The starting design was an antibody Fv, a heavy chain (HC) paired with a light chain (LC), modelled against a Rha family transcriptional regulator from Pseudomonadota. The structures and outcomes here were computed, not measured: each change in binding reflects how favorably a structure prediction model judged that variant's interface. Whether any of these designs really binds is unknown.

Target sequence: MNPSAIIEALGGTFRVAELCEVRPPSVSDWKKHGIPRARMMFLRVARPDVFKALEEEAQDDASQPSASAKKTAA

Starting design, HC then LC: VH: EVKLLESGGGLVQPGGSQKLSCAASGFTVNFNYISWVRQAPGKGLEWIGEIYMGSDYTNYTPSLKDKFIISRDNAKNTLYLQMSKVRSEDTALYYCARLAILNEDYWGQGTTLTVSS VL: DIVMTQAAFSNPVTLGTSASISCRSSKSLSSLLGVTFLYWYLQKPGQSPQLLIYQLSNRFSGVPDRFSSSGSGTDFTLRISRVEAEDVGVYYCAQDYGDPSTFGGGTKLEIK

This is the structural model for those sequences.
């Protein structure tokens, strides 16, 4: 799963920083390098509903539309 | 059955290099974080770092960051701990572990690295 | 790094009595989410560590109910009622609140 997609589904960098009780630059770094296991725990506790939805989408990823289609639909 | 098996320990000279292996079975490694933890003789546990087996994401205890490289070979269901410029204080039992996020926790039996003086 | 502090030895206990093992963290482990990211492990002689308690007070699968854990912020206690010979070993507290994860130095439980 893409770290940036997870962070955006949770409400973006500042919201995730608040949930994980870290500074926003830490979350920006996670977008590039991945989310630490300990911080994944914070996120799963805070928003189990979001992770259920993301895991269901990952199982269906063969049907995922292209990134350009997402821009057009906005 | 989940199993983790460390190997590659032994006797090493100061300043040398060593690569430890952790072979995983009984689960799909691609979706798991696996950690290295060490225990010096008569001492406590020290978390070294982790890898997400679905990517090249790694994270380390900051003071150990320059000594260790964690890597993976998913075709072999295996991860590695590469150590450089070893010193006597690196003598320890090295475990790999799938540490709990919630209700799962698995540890190997460990492999011993001895740095001769 | 969050430092986890434990005494190296507990007072020796008589079989069938209660034991307590203390752990102190250098920073609060309580989150705004209402979860305290405190863990207890047991390492029996000659064995790998095994998880006993996760997130302050939840017993791991298969752990007897004579093990319990409580505490607040920075002060934590593992209690073992009706101590059995199989409880001998070193008990470690650990935290996943901060990055990196850290362990305490361990407390050895001894039987009289």

Residues are numbered sequentially along each chain as shown, not by an antibody numbering scheme.

The starting design straddled a short loop and the helix after it, target residues H33 to A46, with R37 near the center. HC E50 formed a salt bridge with R37, and so did LC D96. HC Y33 hydrogen-bonded to the backbone of I35 and lay across P36 and R37, while HC Y57 covered H33 to P36. On the LC side, L33 and F37 met the greasy face made by M41, F42, V45 and A46. LC L32 and Y97 both hydrogen-bonded to E21, L32 through its backbone.

Round one paired two mutations in the starting design: HC E to Y at position 50 and LC Y to M at position 97. The modelled interface held level, so neither was carried forward. Y50 kept the hydrogen bond to the backbone of R37 but gave up the salt bridge. M97 lost Y97's contacts with E21, F42 and R39, leaving only a glancing touch on A38. New hydrogen bonds from HC N30 and Y52 to the backbone of M1 may have made up for these losses.

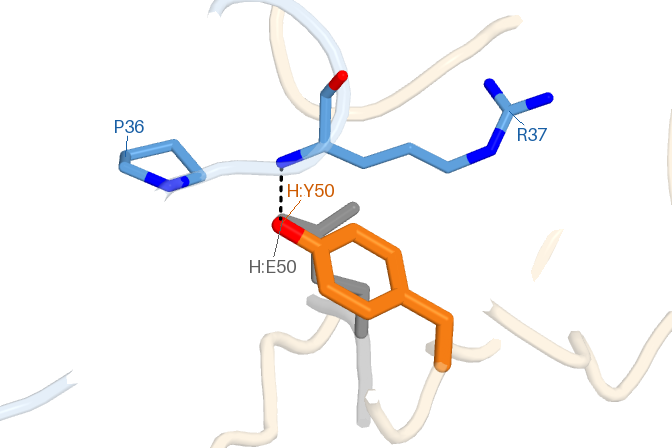
HC E50Y beside target residues P36 and R37, with the old side chain in gray, the new one in orange and the target's residues in blue. In every panel, a dashed line is a polar contact in that particular model; the text counts only contacts that most of the models share.

Round two made four mutations: HC Y to H at position 57, and on LC L to A at position 33, F to Y at position 37 and G to N at position 98. The modelled interface deteriorated badly, and the starting design stayed in the lead. The model could not place this variant reliably, so its new contacts are unknown. Before the change, L33 had rested on F42, V45 and A46. Alanine offers much less greasy surface there, which may have contributed, though four mutations arrived together.

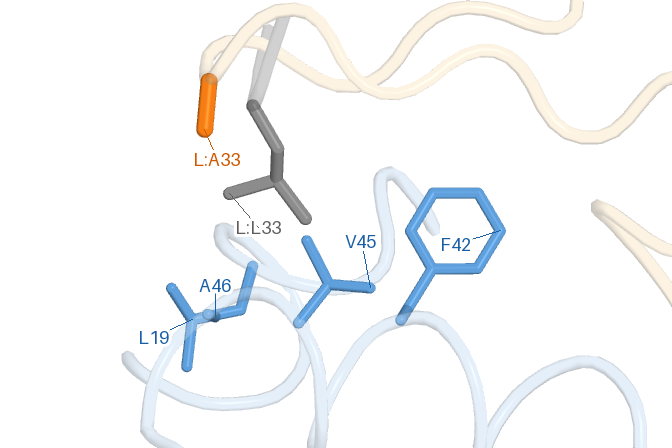
LC L33A, laid onto the earlier design's pose, near target residues L19, F42, V45 and A46.

Round three changed two HC residues, V to S at position 29 and D to P at position 56. The modelled interface improved, and both mutations entered the current lead. V29 had made no lasting contact with the target, whereas S29 hydrogen-bonded to R44 and E55. Its neighbor N30 also gained hydrogen bonds to E55. P56 only grazed H33. The likeliest reason is that a polar side chain suits this charged pair better than valine, but the two mutations were not separated.

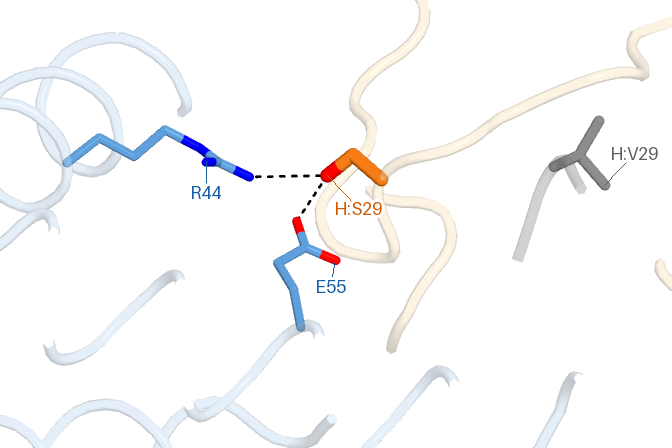
HC V29S near target residues R44 and E55, with the old binder laid onto the new pose.

Round four altered the tip of the third HC loop, A to G at position 100 and I to Y at position 101. The modelled interface deteriorated, and the current lead was kept. Y101 stayed on M41 and added contact and a hydrogen bond to R44, but S29 lost its own bond to that arginine. The gains and losses at R44 do not clearly account for the result.

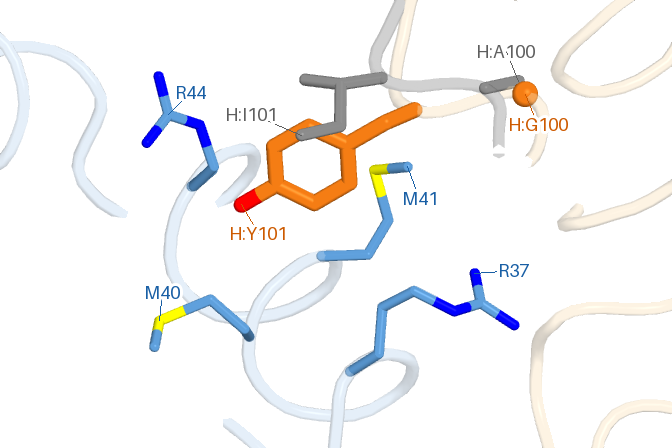
HC I101Y and A100G near target residues R37, M40, M41 and R44.

Round five brought HC F to W at position 31, HC S to G at position 55, LC S to R at position 31 and LC D to E at position 96. The modelled interface deteriorated sharply, leaving the lead unchanged. F31 had nestled among M1, I6, F51, L54 and E55; W31 no longer met F51 or L54. The whole pose shifted, and S29 and N30 lost hydrogen bonds around E55. E96 preserved the salt bridge with R37, and R31 formed one with E21. Tryptophan may simply have been too large for the pocket, but the round cannot isolate it.

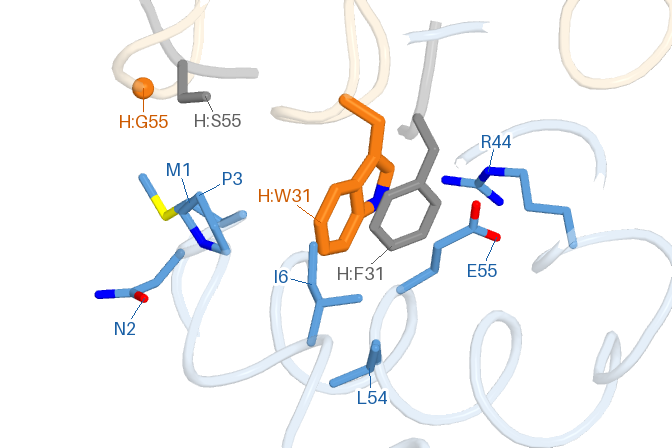
HC F31W and S55G near target residues M1, N2, P3, I6, R44, L54 and E55.

Round six returned to LC S to R at position 31, now alongside LC L to S at position 32. The modelled interface improved, and both mutations were carried forward. R31 still lay against F42, although it sat near R39, which has the same charge. S32 gave up L32's contacts with E21, and Y97 lost its hydrogen bond there too. The contacts do not explain the gain, but they suggest that holding E21 was not essential.

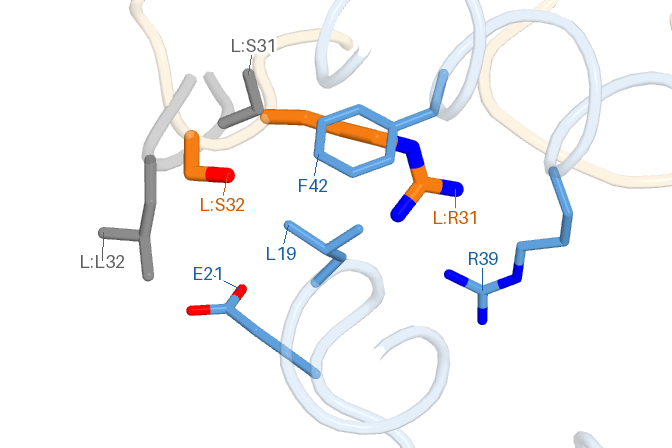
LC S31R and L32S near target residues L19, E21, R39 and F42.

Round seven combined HC Y to T at position 33, HC S to L at position 35, HC S to D at position 55 and LC Y to Q at position 97. The modelled interface deteriorated severely, and the lead stood. No reliable placement was obtained. In the lead, Y33 hydrogen-bonded to the backbone of I35 and covered P36, R37 and M40. Threonine is too small to cover that much surface, a plausible part of the loss.

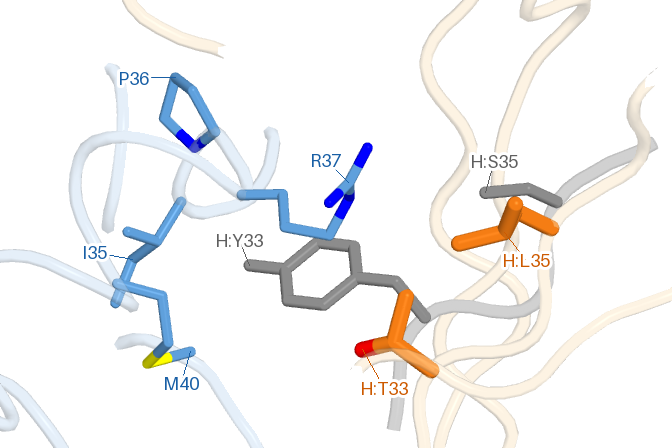
HC Y33T and S35L, laid onto the earlier design's pose, near target residues I35, P36, R37 and M40.

Round eight joined HC Y to F at position 33 and HC E to K at position 50 with LC R to F at position 31 and LC L to V at position 33. Again the modelled interface deteriorated by a wide margin, and nothing was adopted. The variant's placement was unreliable. E50 had been paired with R37 in a salt bridge, and lysine would set positive charge against positive charge, probably an unfavorable swap. The other three mutations may have mattered as well.

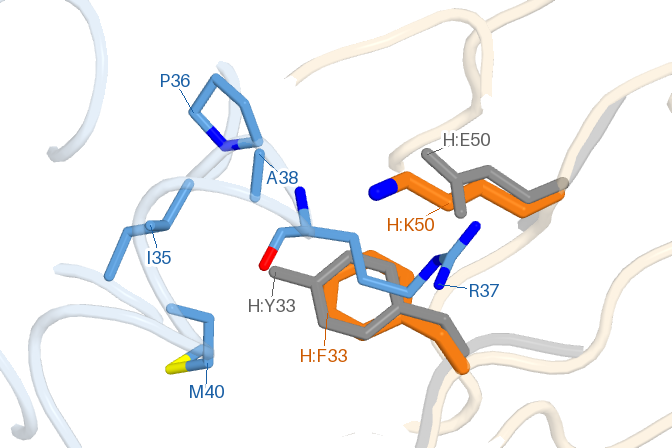
HC Y33F and E50K, laid onto the earlier design's pose, near target residues I35, P36, R37, A38 and M40.

Round nine tested HC T to R at position 28 with HC E to G at position 50. The modelled interface deteriorated greatly, and the lead was retained. Once more the model gave no dependable pose. T28 had only brushed E55 and Q59, while E50 lay on R37. Glycine has no side chain to cover R37, unlike the tyrosine of round one, which may be part of the reason.

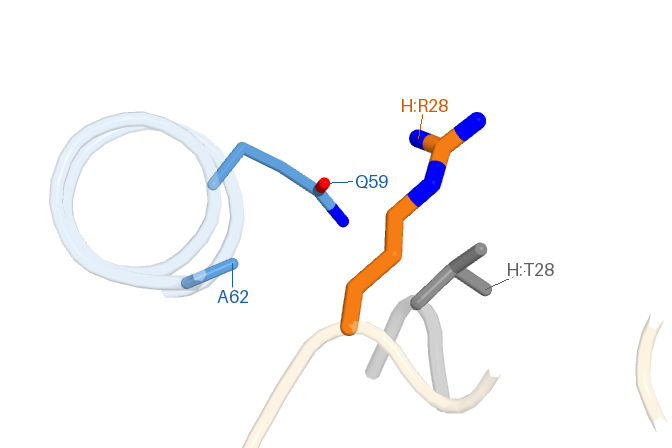
HC T28R, laid onto the earlier design's pose, near target residues Q59 and A62.

Round ten put together HC F to E at position 31, HC Y to F at position 33, HC I to Y at position 101 and LC F to V at position 37. The modelled interface deteriorated heavily, so the lead did not change. E31 kept only a slight touch on M1, F33 lost the hydrogen bond to I35, and V37 no longer reached M41 or F42. Y101 did bond to R44, but the pose shifted. A charged glutamate is a poor match for the largely greasy pocket that held F31, one likely cost among several.

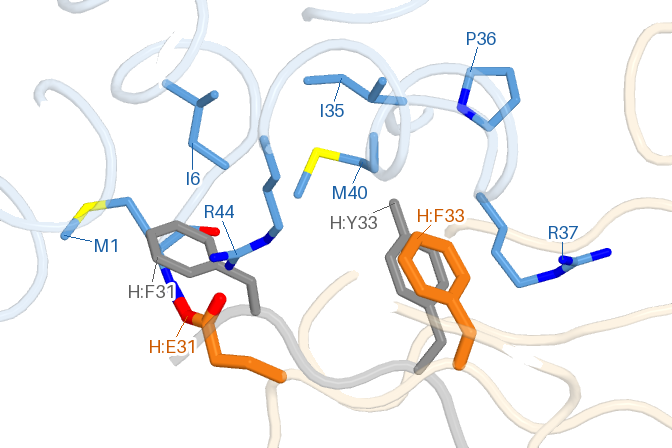
HC F31E and Y33F near target residues M1, I6, I35, P36, R37, M40 and R44.

Round eleven consisted of HC P to Q at position 56 and LC S to Q at position 101. The modelled interface was essentially unchanged, and neither mutation was kept. Position 56 made no lasting contact with either residue, and Q101 retained S101's hydrogen bond to R37. With so little altered at the interface, a level result is unsurprising.

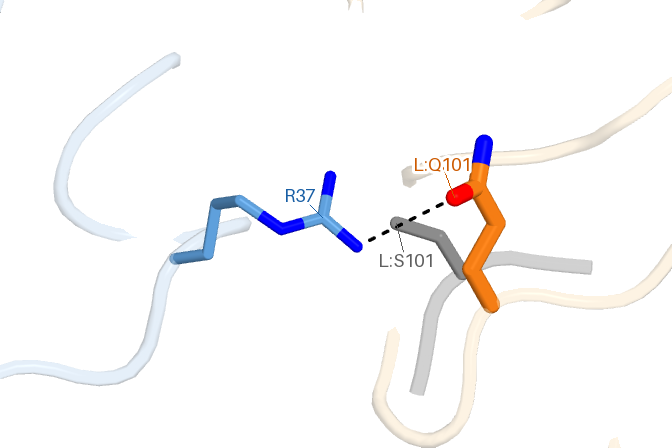
LC S101Q near target residue R37.

Round twelve introduced HC S to K at position 29, HC S to Q at position 35, HC S to V at position 55 and LC G to L at position 98. The modelled interface deteriorated drastically, and the lead was preserved. The pose was not dependable. In the lead, S29 bonded to R44 and E55, and S55 rested on P3. Lysine at position 29 might have repelled R44, though no single mutation can be held responsible.

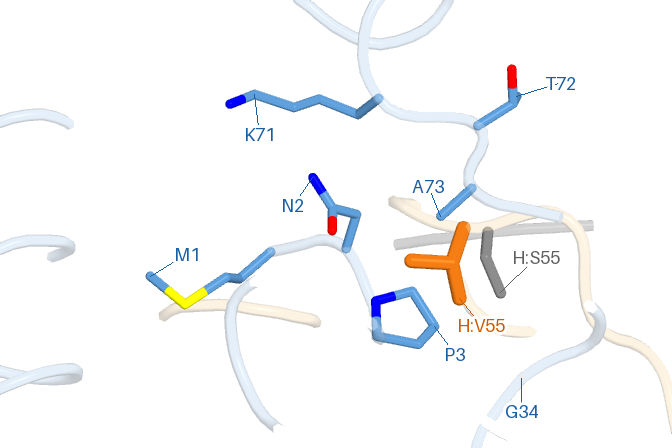
HC S55V, laid onto the earlier design's pose, near target residues M1, N2, P3, G34, K71, T72 and A73.

Round thirteen mutated LC F to Y at position 37 and LC Q to I at position 55. The modelled interface deteriorated markedly, and the lead carried on as before. Y37 still covered M41 and F42, I55 only skimmed M41 and V45, and LC Y39 gained contact with M41. S29 lost its bond to R44, but the contacts as a whole do not explain so large a drop.

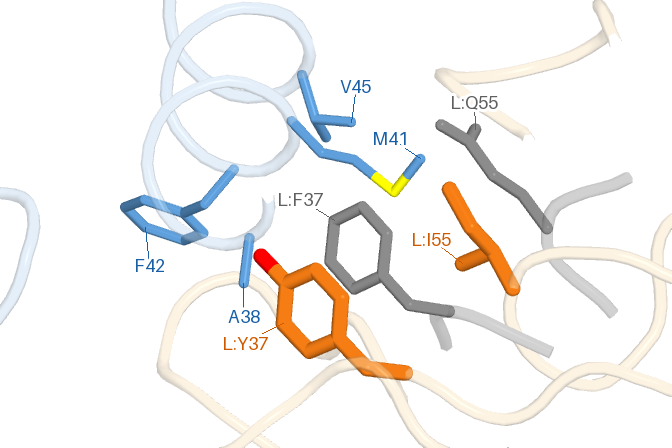
LC F37Y and Q55I near target residues A38, M41, F42 and V45.

Round fourteen assembled HC M to L at position 53, HC L to I at position 99, HC I to Y at position 101 and LC D to G at position 96. The modelled interface improved, and all four mutations joined the current lead. Y101 spread over R37, M40 and M41 and hydrogen-bonded to R44. I99 and A100 formed backbone hydrogen bonds to R37, while G96 surrendered D96's salt bridge with it. The added contacts from the third HC loop probably outweighed that loss. Y101 had been present in two weaker variants, so its value seems to depend on its surroundings.

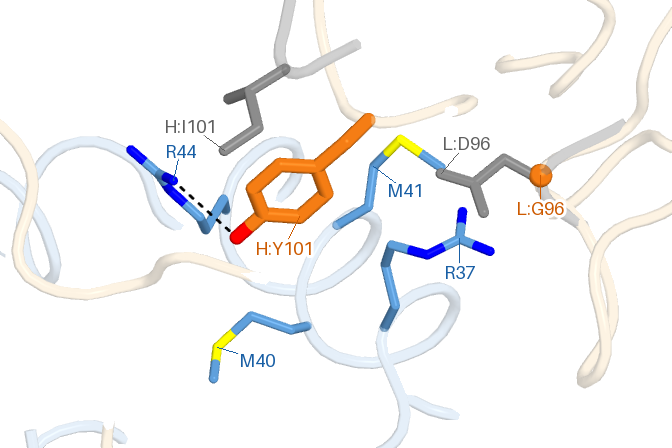
HC I101Y and LC D96G near target residues R37, M40, M41 and R44, with the old binder laid onto the new pose.

Round fifteen set HC L to Y at position 53 beside LC D to L at position 99. The modelled interface deteriorated substantially, and the lead remained in place. Y53 gained contact with P3, H33 and G34, where L53 had made none that lasted. Yet the pose shifted, and N30 lost its backbone hydrogen bonds to M1 and E55. Tyrosine's extra bulk may have forced the shift, but L99 cannot be ruled out.

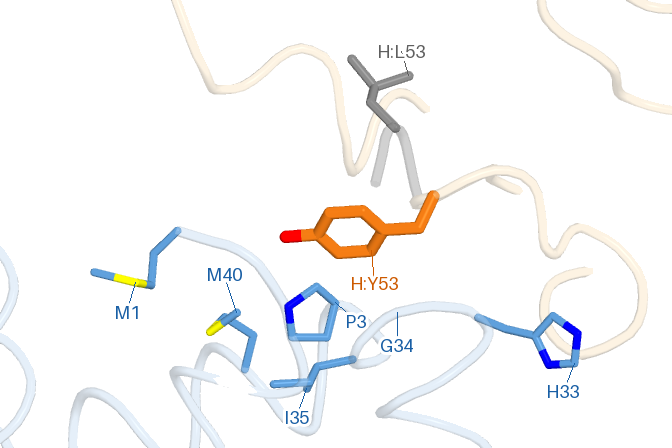
HC L53Y near target residues M1, P3, H33, G34, I35 and M40, with the old binder laid onto the new pose.

Round sixteen paired HC Y to F at position 52 with LC G to K at position 98. The modelled interface deteriorated, and neither mutation was retained. Y52 had hydrogen-bonded to the backbone of M1 and rested on P3 and M40; F52 held none of these contacts. N30 also lost its bonds to M1 and E55. Without a hydroxyl, phenylalanine could not replace tyrosine's hydrogen bond, a probable part of the cost.

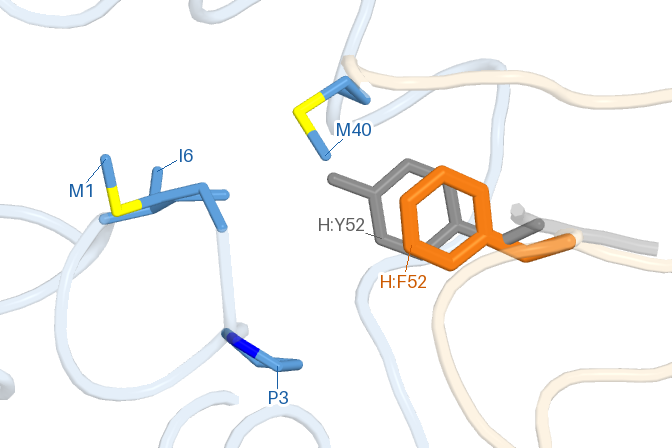
HC Y52F near target residues M1, P3, I6 and M40.

Round seventeen changed HC S to Y at position 29, HC F to L at position 31, HC Y to Q at position 33 and LC F to M at position 37. The modelled interface deteriorated profoundly, and the lead was left intact. Y29 lost the bond to E55, L31 no longer met I6 or F51, and Q33 merely grazed R37. M37 kept M41 but not F42. The pose shifted too. Smaller L31 probably filled its pocket less well, but the losses were spread across the interface.

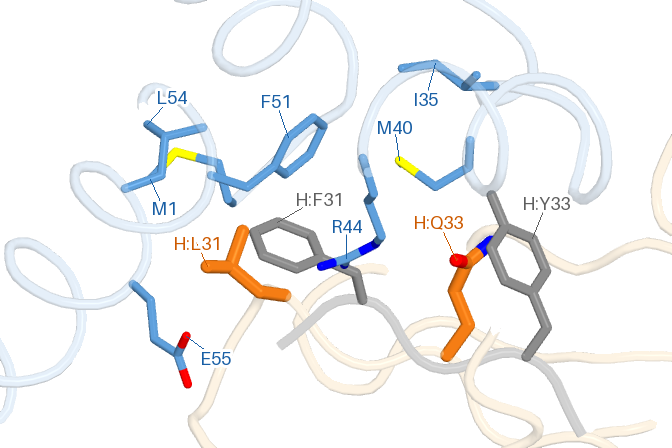
HC F31L and Y33Q near target residues M1, I35, M40, R44, F51, L54 and E55.

Round eighteen revisited HC Y to F at position 52, this time with LC G to L at position 96. The modelled interface deteriorated steeply, and neither mutation was accepted. F52 only brushed M1, and N30 lost its backbone bond there. L96 formed a backbone hydrogen bond to R37, but those from I99 and A100 disappeared. The missing hydroxyl at position 52 is again a plausible contributor, alongside the bulkier residue at 96.

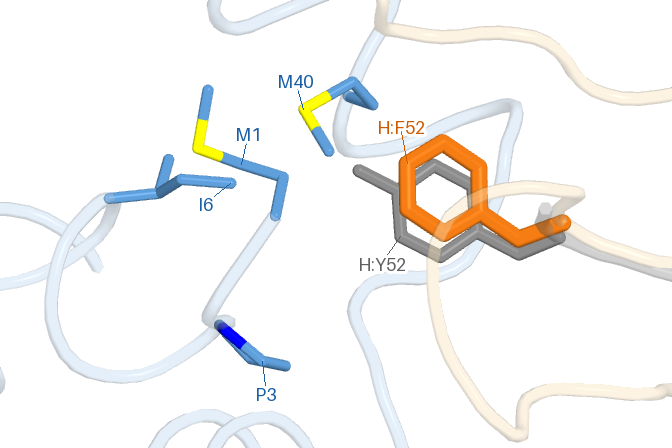
HC Y52F near target residues M1, P3, I6 and M40.

The best design overall was therefore the lead from round fourteen. Its modelled interface was far better than the starting design's. It carried HC V29S, D56P, M53L, L99I and I101Y, and LC S31R, L32S and D96G.

Final design, HC then LC: VH: EVKLLESGGGLVQPGGSQKLSCAASGFTSNFNYISWVRQAPGKGLEWIGEIYLGSPYTNYTPSLKDKFIISRDNAKNTLYLQMSKVRSEDTALYYCARIAYLNEDYWGQGTTLTVSS VL: DIVMTQAAFSNPVTLGTSASISCRSSKSLSRSLGVTFLYWYLQKPGQSPQLLIYQLSNRFSGVPDRFSSSGSGTDFTLRISRVEAEDVGVYYCAQGYGDPSTFGGGTKLEIK

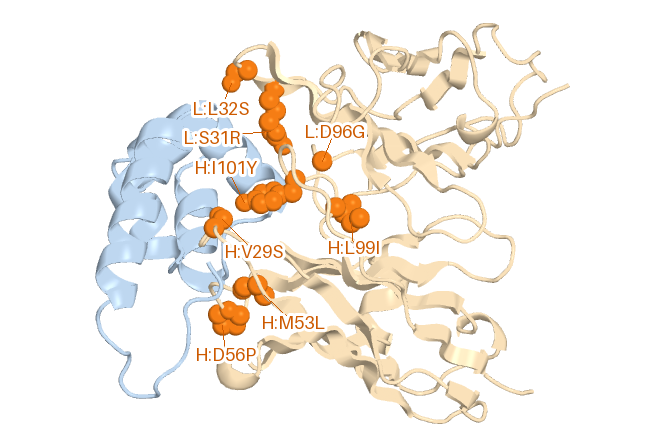
The whole final complex, with the target in pale blue, the binder in pale orange and the side chains that differ from the start as orange spheres.

The predictions favored a binder that gripped R37 and its neighbors from several sides. HC Y33 looked best left as tyrosine: phenylalanine, threonine and glutamine all appeared in much weaker variants, always with other mutations. At HC 50, glutamate paired well with R37. Tyrosine was tolerated in round one, while lysine and glycine appeared only in failing combinations. HC Y52 also seemed to need its hydroxyl, since both variants with phenylalanine lost ground.

Around the first HC loop, the model favored phenylalanine at 31, set among M1, I6, F51 and L54; tryptophan, leucine and glutamate all coincided with large losses. A small polar serine at 29 suited E55, whereas lysine and tyrosine did not prosper there in company. On the LC, the greasy patch of M41, F42 and A46 favored leucine at 33 and phenylalanine at 37, though no substitution there was tested alone.

Other positions were more forgiving or depended on context. HC 56 and LC 101 accepted glutamine together without a change. Tyrosine at HC 101 belonged to the best design, but not to every good outcome. The LC salt bridge from D96 to R37 proved dispensable in the right combination, as did the contacts with E21. The main things to avoid, on these predictions, are positive charge facing R37, charge in the pocket around HC F31, and changes that cost the HC tyrosines their hydrogen bonds to the target's backbone.